A minibinder for a DUF892 family protein

The starting design is an 80-residue helical minibinder that lays its first two helices against a mostly helical surface of its target, a DUF892 family protein from Sphingomonadales. Nothing here is measured: the structures and all effects on binding are computed estimates, presumably sensible ones.

Target sequence: MAEVETTRDLLVMALQDLHDGERAMVERLGTVQGNLADDALRTIVAEDEDRSARQRDALTQALGTLDADAGDTENIWLRAILDDADNDAETIARGPLRDIAIAGALRKGKQSQRVSYETAIALARKLGKKDADTALSRMAQEAEDTDTALAQALALLSTGL

Starting binder: DDPLSAQDLYDAALFLTDVISRLIAAGDLEGLERTTAFSFALQRLARDRTDPERARRVADRFREVIASGSIDDLFAFLDS

This is the structural model for those sequences.
Amino acid sequence: MAEVETTRDLLVMALQDLHDGERAMVERLGTVQGNLADDALRTIVAEDEDRSARQRDALTQALGTLDADAGDTENIWLRAILDDADNDAETIARGPLRDIAIAGALRKGKQSQRVSYETAIALARKLGKKDADTALSRMAQEAEDTDTALAQALALLSTGL
Amino acid sequence: DDPLSAQDLYDAALFLTDVISRLIAAGDLEGLERTTAFSFALQRLARDRTDPERARRVADRFREVIASGSIDDLFAFLDS
Repeated sequence: MAEVETTRDLLVMALQDLHDGERAMVERLGTVQGNLADDALRTIVAEDEDRSARQRDALTQALGTLDADAGDTENIWLRAILDDADNDAETIARGPLRDIAIAGALRKGKQSQRVSYETAIALARKLGKKDADTALSRMAQEAEDTDTALAQALALLSTGL
Repeated sequence: DDPLSAQDLYDAALFLTDVISRLIAAGDLEGLERTTAFSFALQRLARDRTDPERARRVADRFREVIASGSIDDLFAFLDS
């Protein structure tokens, strides 16, 4: 197993991990949207899919400034969270209960991404990478904003039961 | 064949998110770097099929750490 020898190596790995996280969102959110019935949730997911494509591309650019590429890194943690959302769709009938379960899983996914972005920000700051810090900070805020929107939609769904 | 089940991976994802969030809030950059490096090493180990018994032993020990929910137990595991 290769070891991380420098903070720079760890930042490259963190960006590769985030890149696969956004790739997973681009791959999976269309199906997630199709499994949801609530219009507000469907809109949030569609907007997040579009945002994830831009974030994936921004992460490719950030990696390029470090003379790296995305490689074949797999974010197994975020993908496991998305698998849980797919399982909810397979086990819960279409309707508000399924929507609540999927929204909850998506919130955990966004929280995982926000924490991962904050980790990369800490590494970028230690290395004095100001452009990476700025880009990652925007993406962390976008993950937090999406989580907030999901929380609001989930609260409305819960009161309508 | 996988050293961690789907449920184990889900629990690990939530555990690592919680631990890392707490390390960031505490300003513990050394702990953050150690935990982050471990997370990536585990992802690489999960893909590396050349030593499946090592992967299983690591997964078994890590599963006990996840069940405990303890940052101290995580760091004791990392030191072992």

Binder helix 1 runs past target I81, D84, K108, V115 and E118. Helix 2 covers target L10, M13, A14 and T119, with polar links to D17, D72 and K126. Both helices touch target W77. The starting binder serves as the initial working design, which is replaced whenever a variant outranks it.

The first design changes Y to L at position 10, T to W at 17, S to F at 21 and S to L at 39. Binder Y10 touches target I81 and D84 and hydrogen bonds to K108; T17 meets target V115, S21 grazes it, and S39 hydrogen bonds to target W77. The combination ranks far worse. The new rings both reach target V115, but L10 has no stable partner and neither leucine can replace the lost hydrogen bonds. Those losses, or crowding along helix 1, may be responsible.

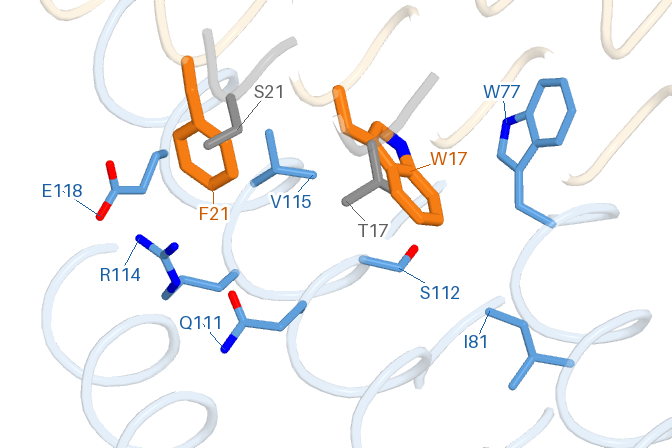
T to W at position 17 and S to F at 21 near target W77, R114 and V115, with old side chains gray, new ones orange and target residues blue. These views use one predicted model apiece and draw its polar contacts as dashes; some don't hold up in repeat predictions, and the text doesn't count them.

A single mutation, A to R at position 41, replaces a helix 2 residue that touches target M1. The ranking is essentially unchanged. R41 forms a salt bridge with target E3, which probably adds little so close to an exposed chain end. The working design keeps its alanine.

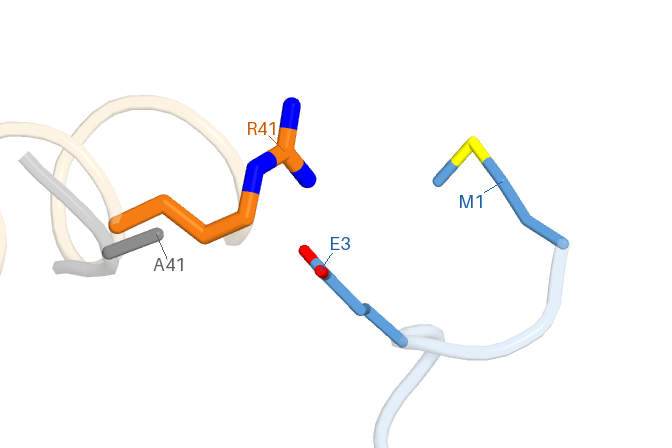
A to R at position 41, beside target M1 and E3.

Next come A to V at position 13, I to K at 20, E to D at 33 and S to T at 39. Binder A13 rests on target W77 and I81, I20 on target V115, and E33 on target L10 and L123 while pairing with K126; S39 bonds to target W77. This design ranks worse. The shorter D33 keeps the salt bridge but misses target L123, and T39 touches the tryptophan without a hydrogen bond. Any of the four mutations could contribute.

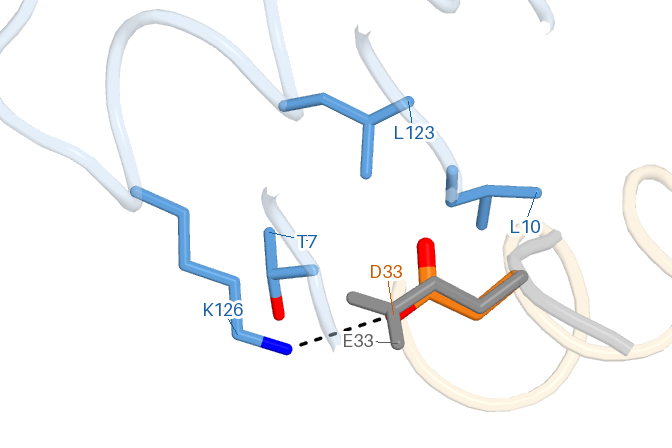
E to D at position 33, among target T7, L10, L123 and K126.

A to V at position 41 again alters the residue beside target M1, and ranks worse. Valine keeps that contact, but binder S39 and Q43 lose their hydrogen bonds to target W77 and the I76 backbone, respectively. Beta-branched valine suits helices less well than alanine or arginine, so it may disturb helix 2.

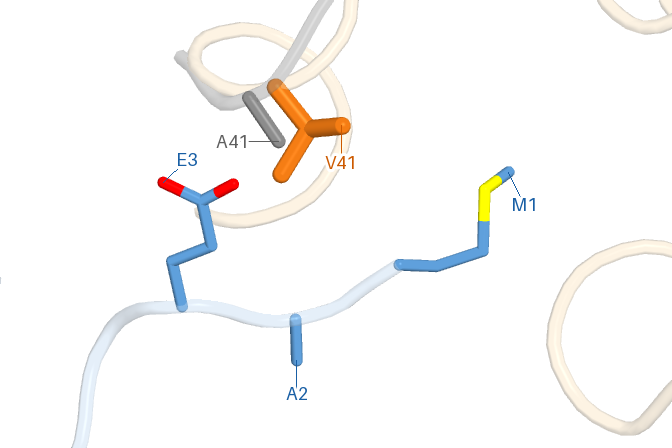
A to V at position 41, next to target M1, A2 and E3.

Another design combines L to Q at position 14, L to F at 29, A to P at 41 and Q to Y at 43. The first three originally touch target K108, K126 and M1, respectively, while Q43 hydrogen bonds to target D17 and the I76 backbone. It ranks far worse, and the binder can no longer be placed reliably. New contacts are therefore unknown, though a proline within helix 2 and the loss of the glutamine are plausible causes.

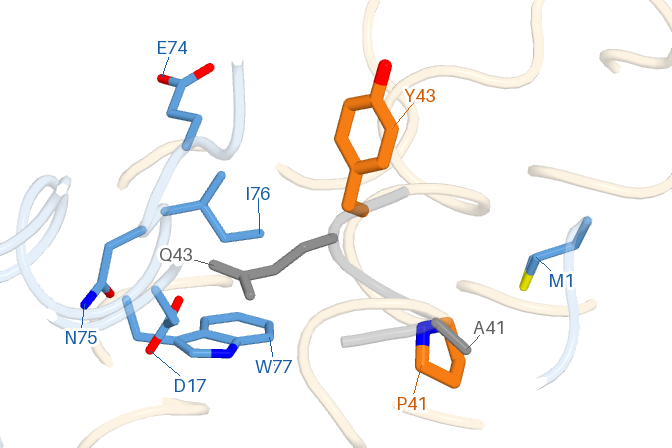
Q to Y at position 43 and A to P at 41, overlaid on the working design's pose near target M1, D17, I76 and W77.

T to F at position 17 and S to W at 21 come with R to V at 44 and R to K at 47. Binder T17 and, faintly, S21 touch target V115; R44 skims target A2 and M13, and R47 pairs with target D72. The result ranks far worse. F17 reaches target W77, I81 and S112, W21 meets target R114 and V115, V44 disengages, and K47 pairs with target E74. As in the first design, binder L14 leaves target K108, suggesting that large rings at 17 and 21 displace helix 1.

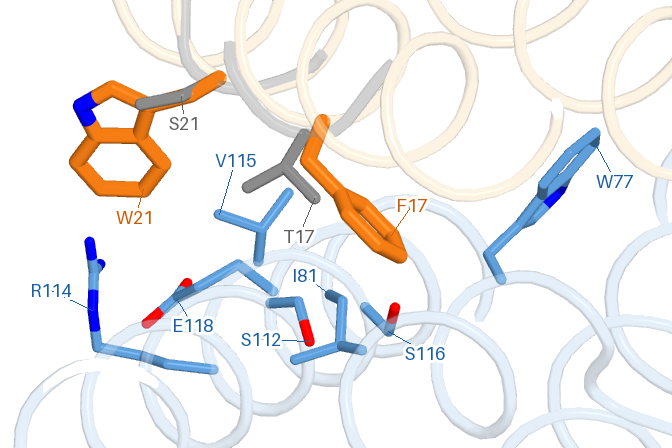
T to F at position 17 and S to W at 21, facing target W77, I81, S112, R114 and V115.

P to Y at position 3 and T to P at 50, both in loops, join D to E at 60 in helix 3 and L to F at 74 in helix 4. None of the original residues has a lasting target contact. The design ranks about the same and is not adopted. The replacements also stay off the target, which likely explains the indifference.

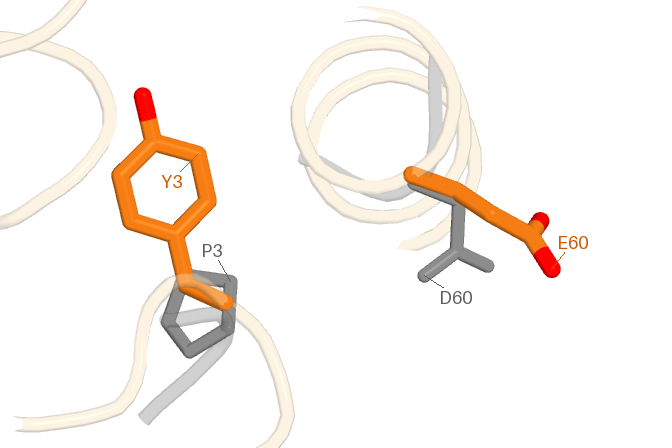
P to Y at position 3 and D to E at 60, with no target residue near enough to show.

Q to N at position 43 shortens the side chain that bonds to target D17 and the I76 backbone and lies against I76 and W77. On its own, this ranks worse. N43 still touches target I76 but bonds to the E74 backbone instead, and binder S39 loses its bond to target W77. The amide apparently needs glutamine's length to bridge its original partners.

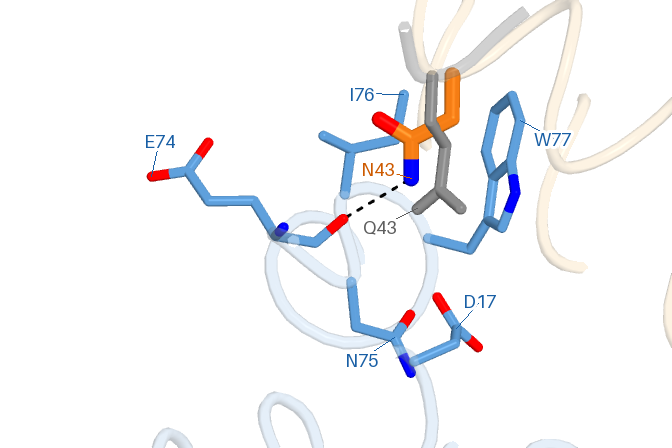
Q to N at position 43, with target D17, E74, I76 and W77.

The following design has L to M at position 9, L to Y at 29, L to W at 42 and R to M at 44. Beforehand, L9 brushes target I76, W77 and A80, L29 touches target K126, L42 sits against target W77, and R44 grazes target A2 and M13. It ranks far worse. M9 settles on target I76 and W77, Y29 on target A122 and M44 on target M1, but W42 finds no consistent partner. Binder Q43 also loses its bond to target D17, and helix 1 sheds contacts with target I81 and D84. Perhaps tryptophan is too large for position 42, though its effect is not isolated.

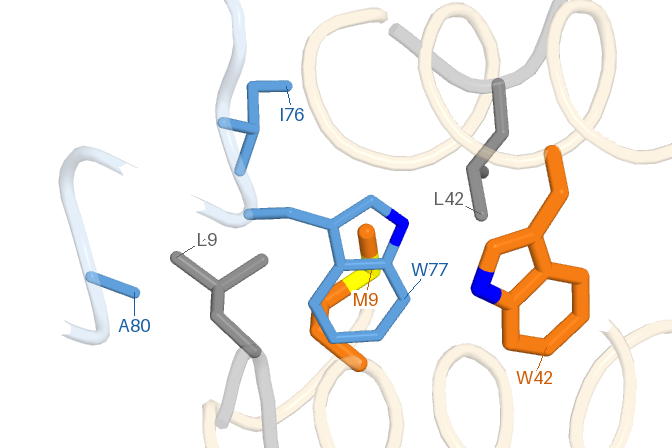
L to M at position 9 and L to W at 42, around target I76, W77 and A80.

L to F at position 16 changes a helix 1 residue lying against target W77. This ranks better and becomes the working design. F16 has the same partner, so the contacts alone do not explain the gain; it may fill the space beside the indole ring more completely.

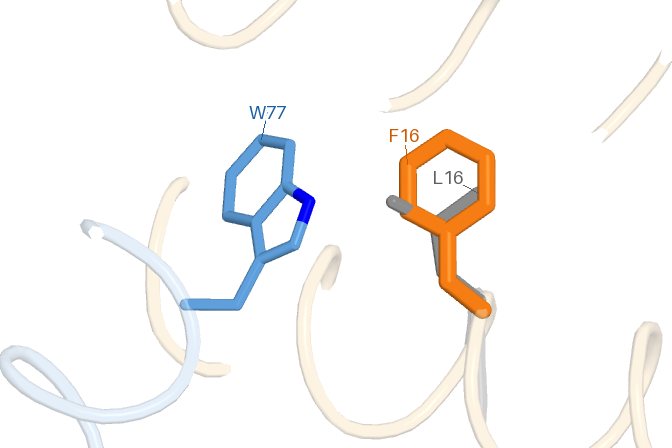
L to F at position 16, beside target W77.

F to M at position 16 then replaces that ring next to target W77. The two designs rank about level, and F16 stays. Methionine touches the same tryptophan, suggesting that hydrophobic reach or fit matters more here than aromaticity.

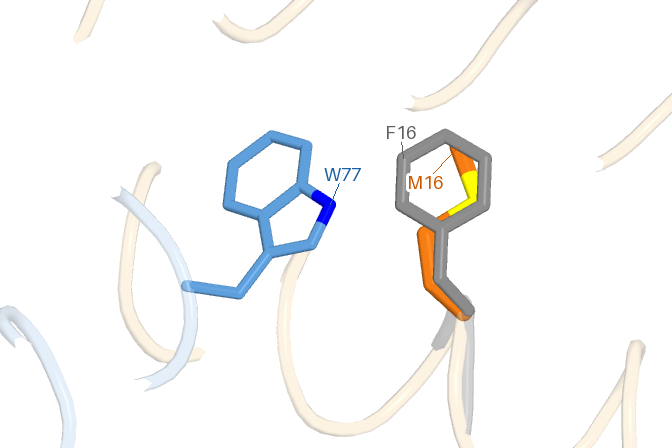
F to M at position 16, beside target W77.

A to V at position 13 returns, now with L to E at 29, F to Y at 38 and S to H at 39. In the working design, A13 touches target W77 and I81, L29 target K126 and F38 target M1, while S39 bonds to target W77. Together the mutations rank far worse. V13 keeps its partners and H39 retains the hydrogen bond, but E29 and Y38 lose hold of the target, and binder F16 parts from target W77. Added bulk at 13 and 39 may crowd the tryptophan.

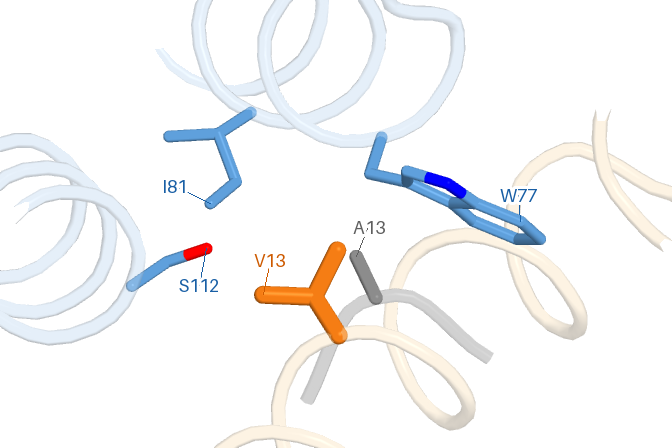
A to V at position 13, near target W77, I81 and S112.

Another set is L to A at position 9, F to W at 16, F to A at 40 and L to E at 42. Binder L9 touches target I76, F16 and L42 touch target W77, and F40 spans target L10, M13, A14 and D17. This ranks far worse, with no dependable placement from which to read contacts. Removing the broad F40 contact and putting a charge beside the target tryptophan are both likely costs.

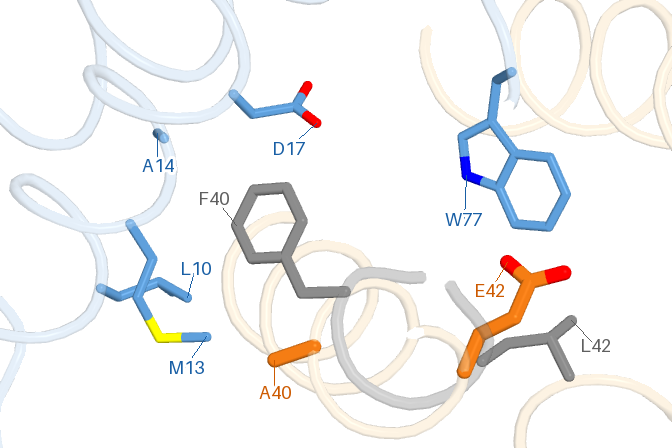
F to A at position 40 and L to E at 42, overlaid on the working design's pose near target L10, M13, A14, D17 and W77.

A to I at position 13 enlarges the residue facing target W77 and I81. That one mutation ranks far worse. I13 keeps both partners and binder Y10 gains packing against target K108, so lost contacts are not the explanation. The space probably fits little more than a methyl group, consistent with both designs that carry valine here.

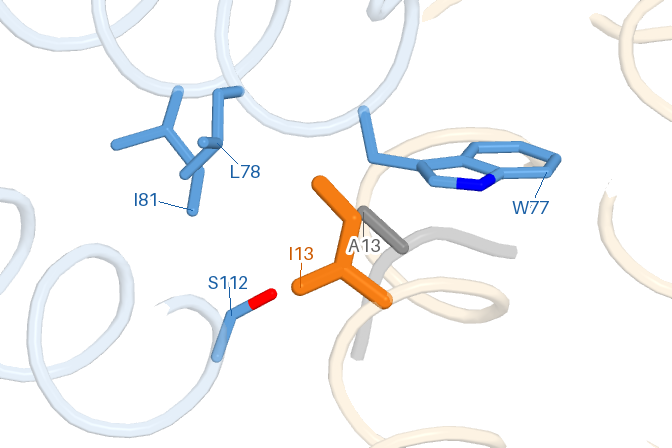
A to I at position 13, among target W77, L78, I81 and S112.

D to E at position 2, L to K at 9, A to L at 12 and D to E at 60 are tried together. Binder L9 touches target I76 and A12 touches target W77, while neither aspartate steadily contacts the target. The design ranks better, and all four mutations are carried forward. K9 lies against target I76 and W77, presumably through its hydrocarbon stem, and L12 offers the tryptophan a larger side chain. Binder L4 joins them at target W77, while Q43 and R47 gain hydrogen bonds to the backbones of target W77 and D72, respectively. The glutamates remain off the interface. Fuller enclosure of the tryptophan is a reasonable explanation, but no single mutation can be credited.

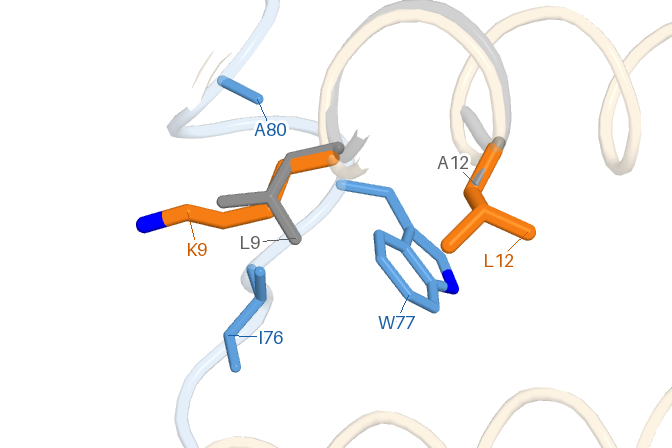
L to K at position 9 and A to L at 12, alongside target I76, W77 and A80.

This is the best design overall and ranks better than the start. It carries D to E at position 2, L to K at 9, A to L at 12, L to F at 16 and D to E at 60.

Final binder: DEPLSAQDKYDLALFFTDVISRLIAAGDLEGLERTTAFSFALQRLARDRTDPERARRVAERFREVIASGSIDDLFAFLDS

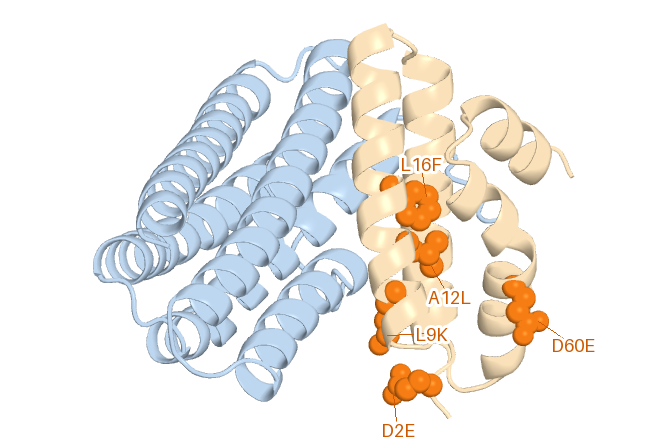
The final complex, with the target pale blue, the binder pale orange and side chains that differ from the start as orange spheres.

The predictions favor a binder that surrounds target W77 without crowding it. That means phenylalanine or methionine at binder position 16 and a small alanine at 13. K9 and L12 are favored as part of a group, while the case for keeping S39 and L42 rests on their contacts and on designs with several mutations. Position 43 favors glutamine, long enough to link target D17 with the backbone around I76.

Elsewhere, the best predicted interface retains binder F40 on the target's L10, M13 and A14 patch, Y10 bonded to target K108, and E33 paired with target K126, although none is tested alone. The predictions disfavor beta-branched residues at 13 and 41, a shorter amide at 43, and combinations that put large rings at 17 and 21, proline within helix 2, or bulk or charge at 42. An extra salt bridge at the rim, or mutations confined to positions off the interface, leave predicted binding about where it is.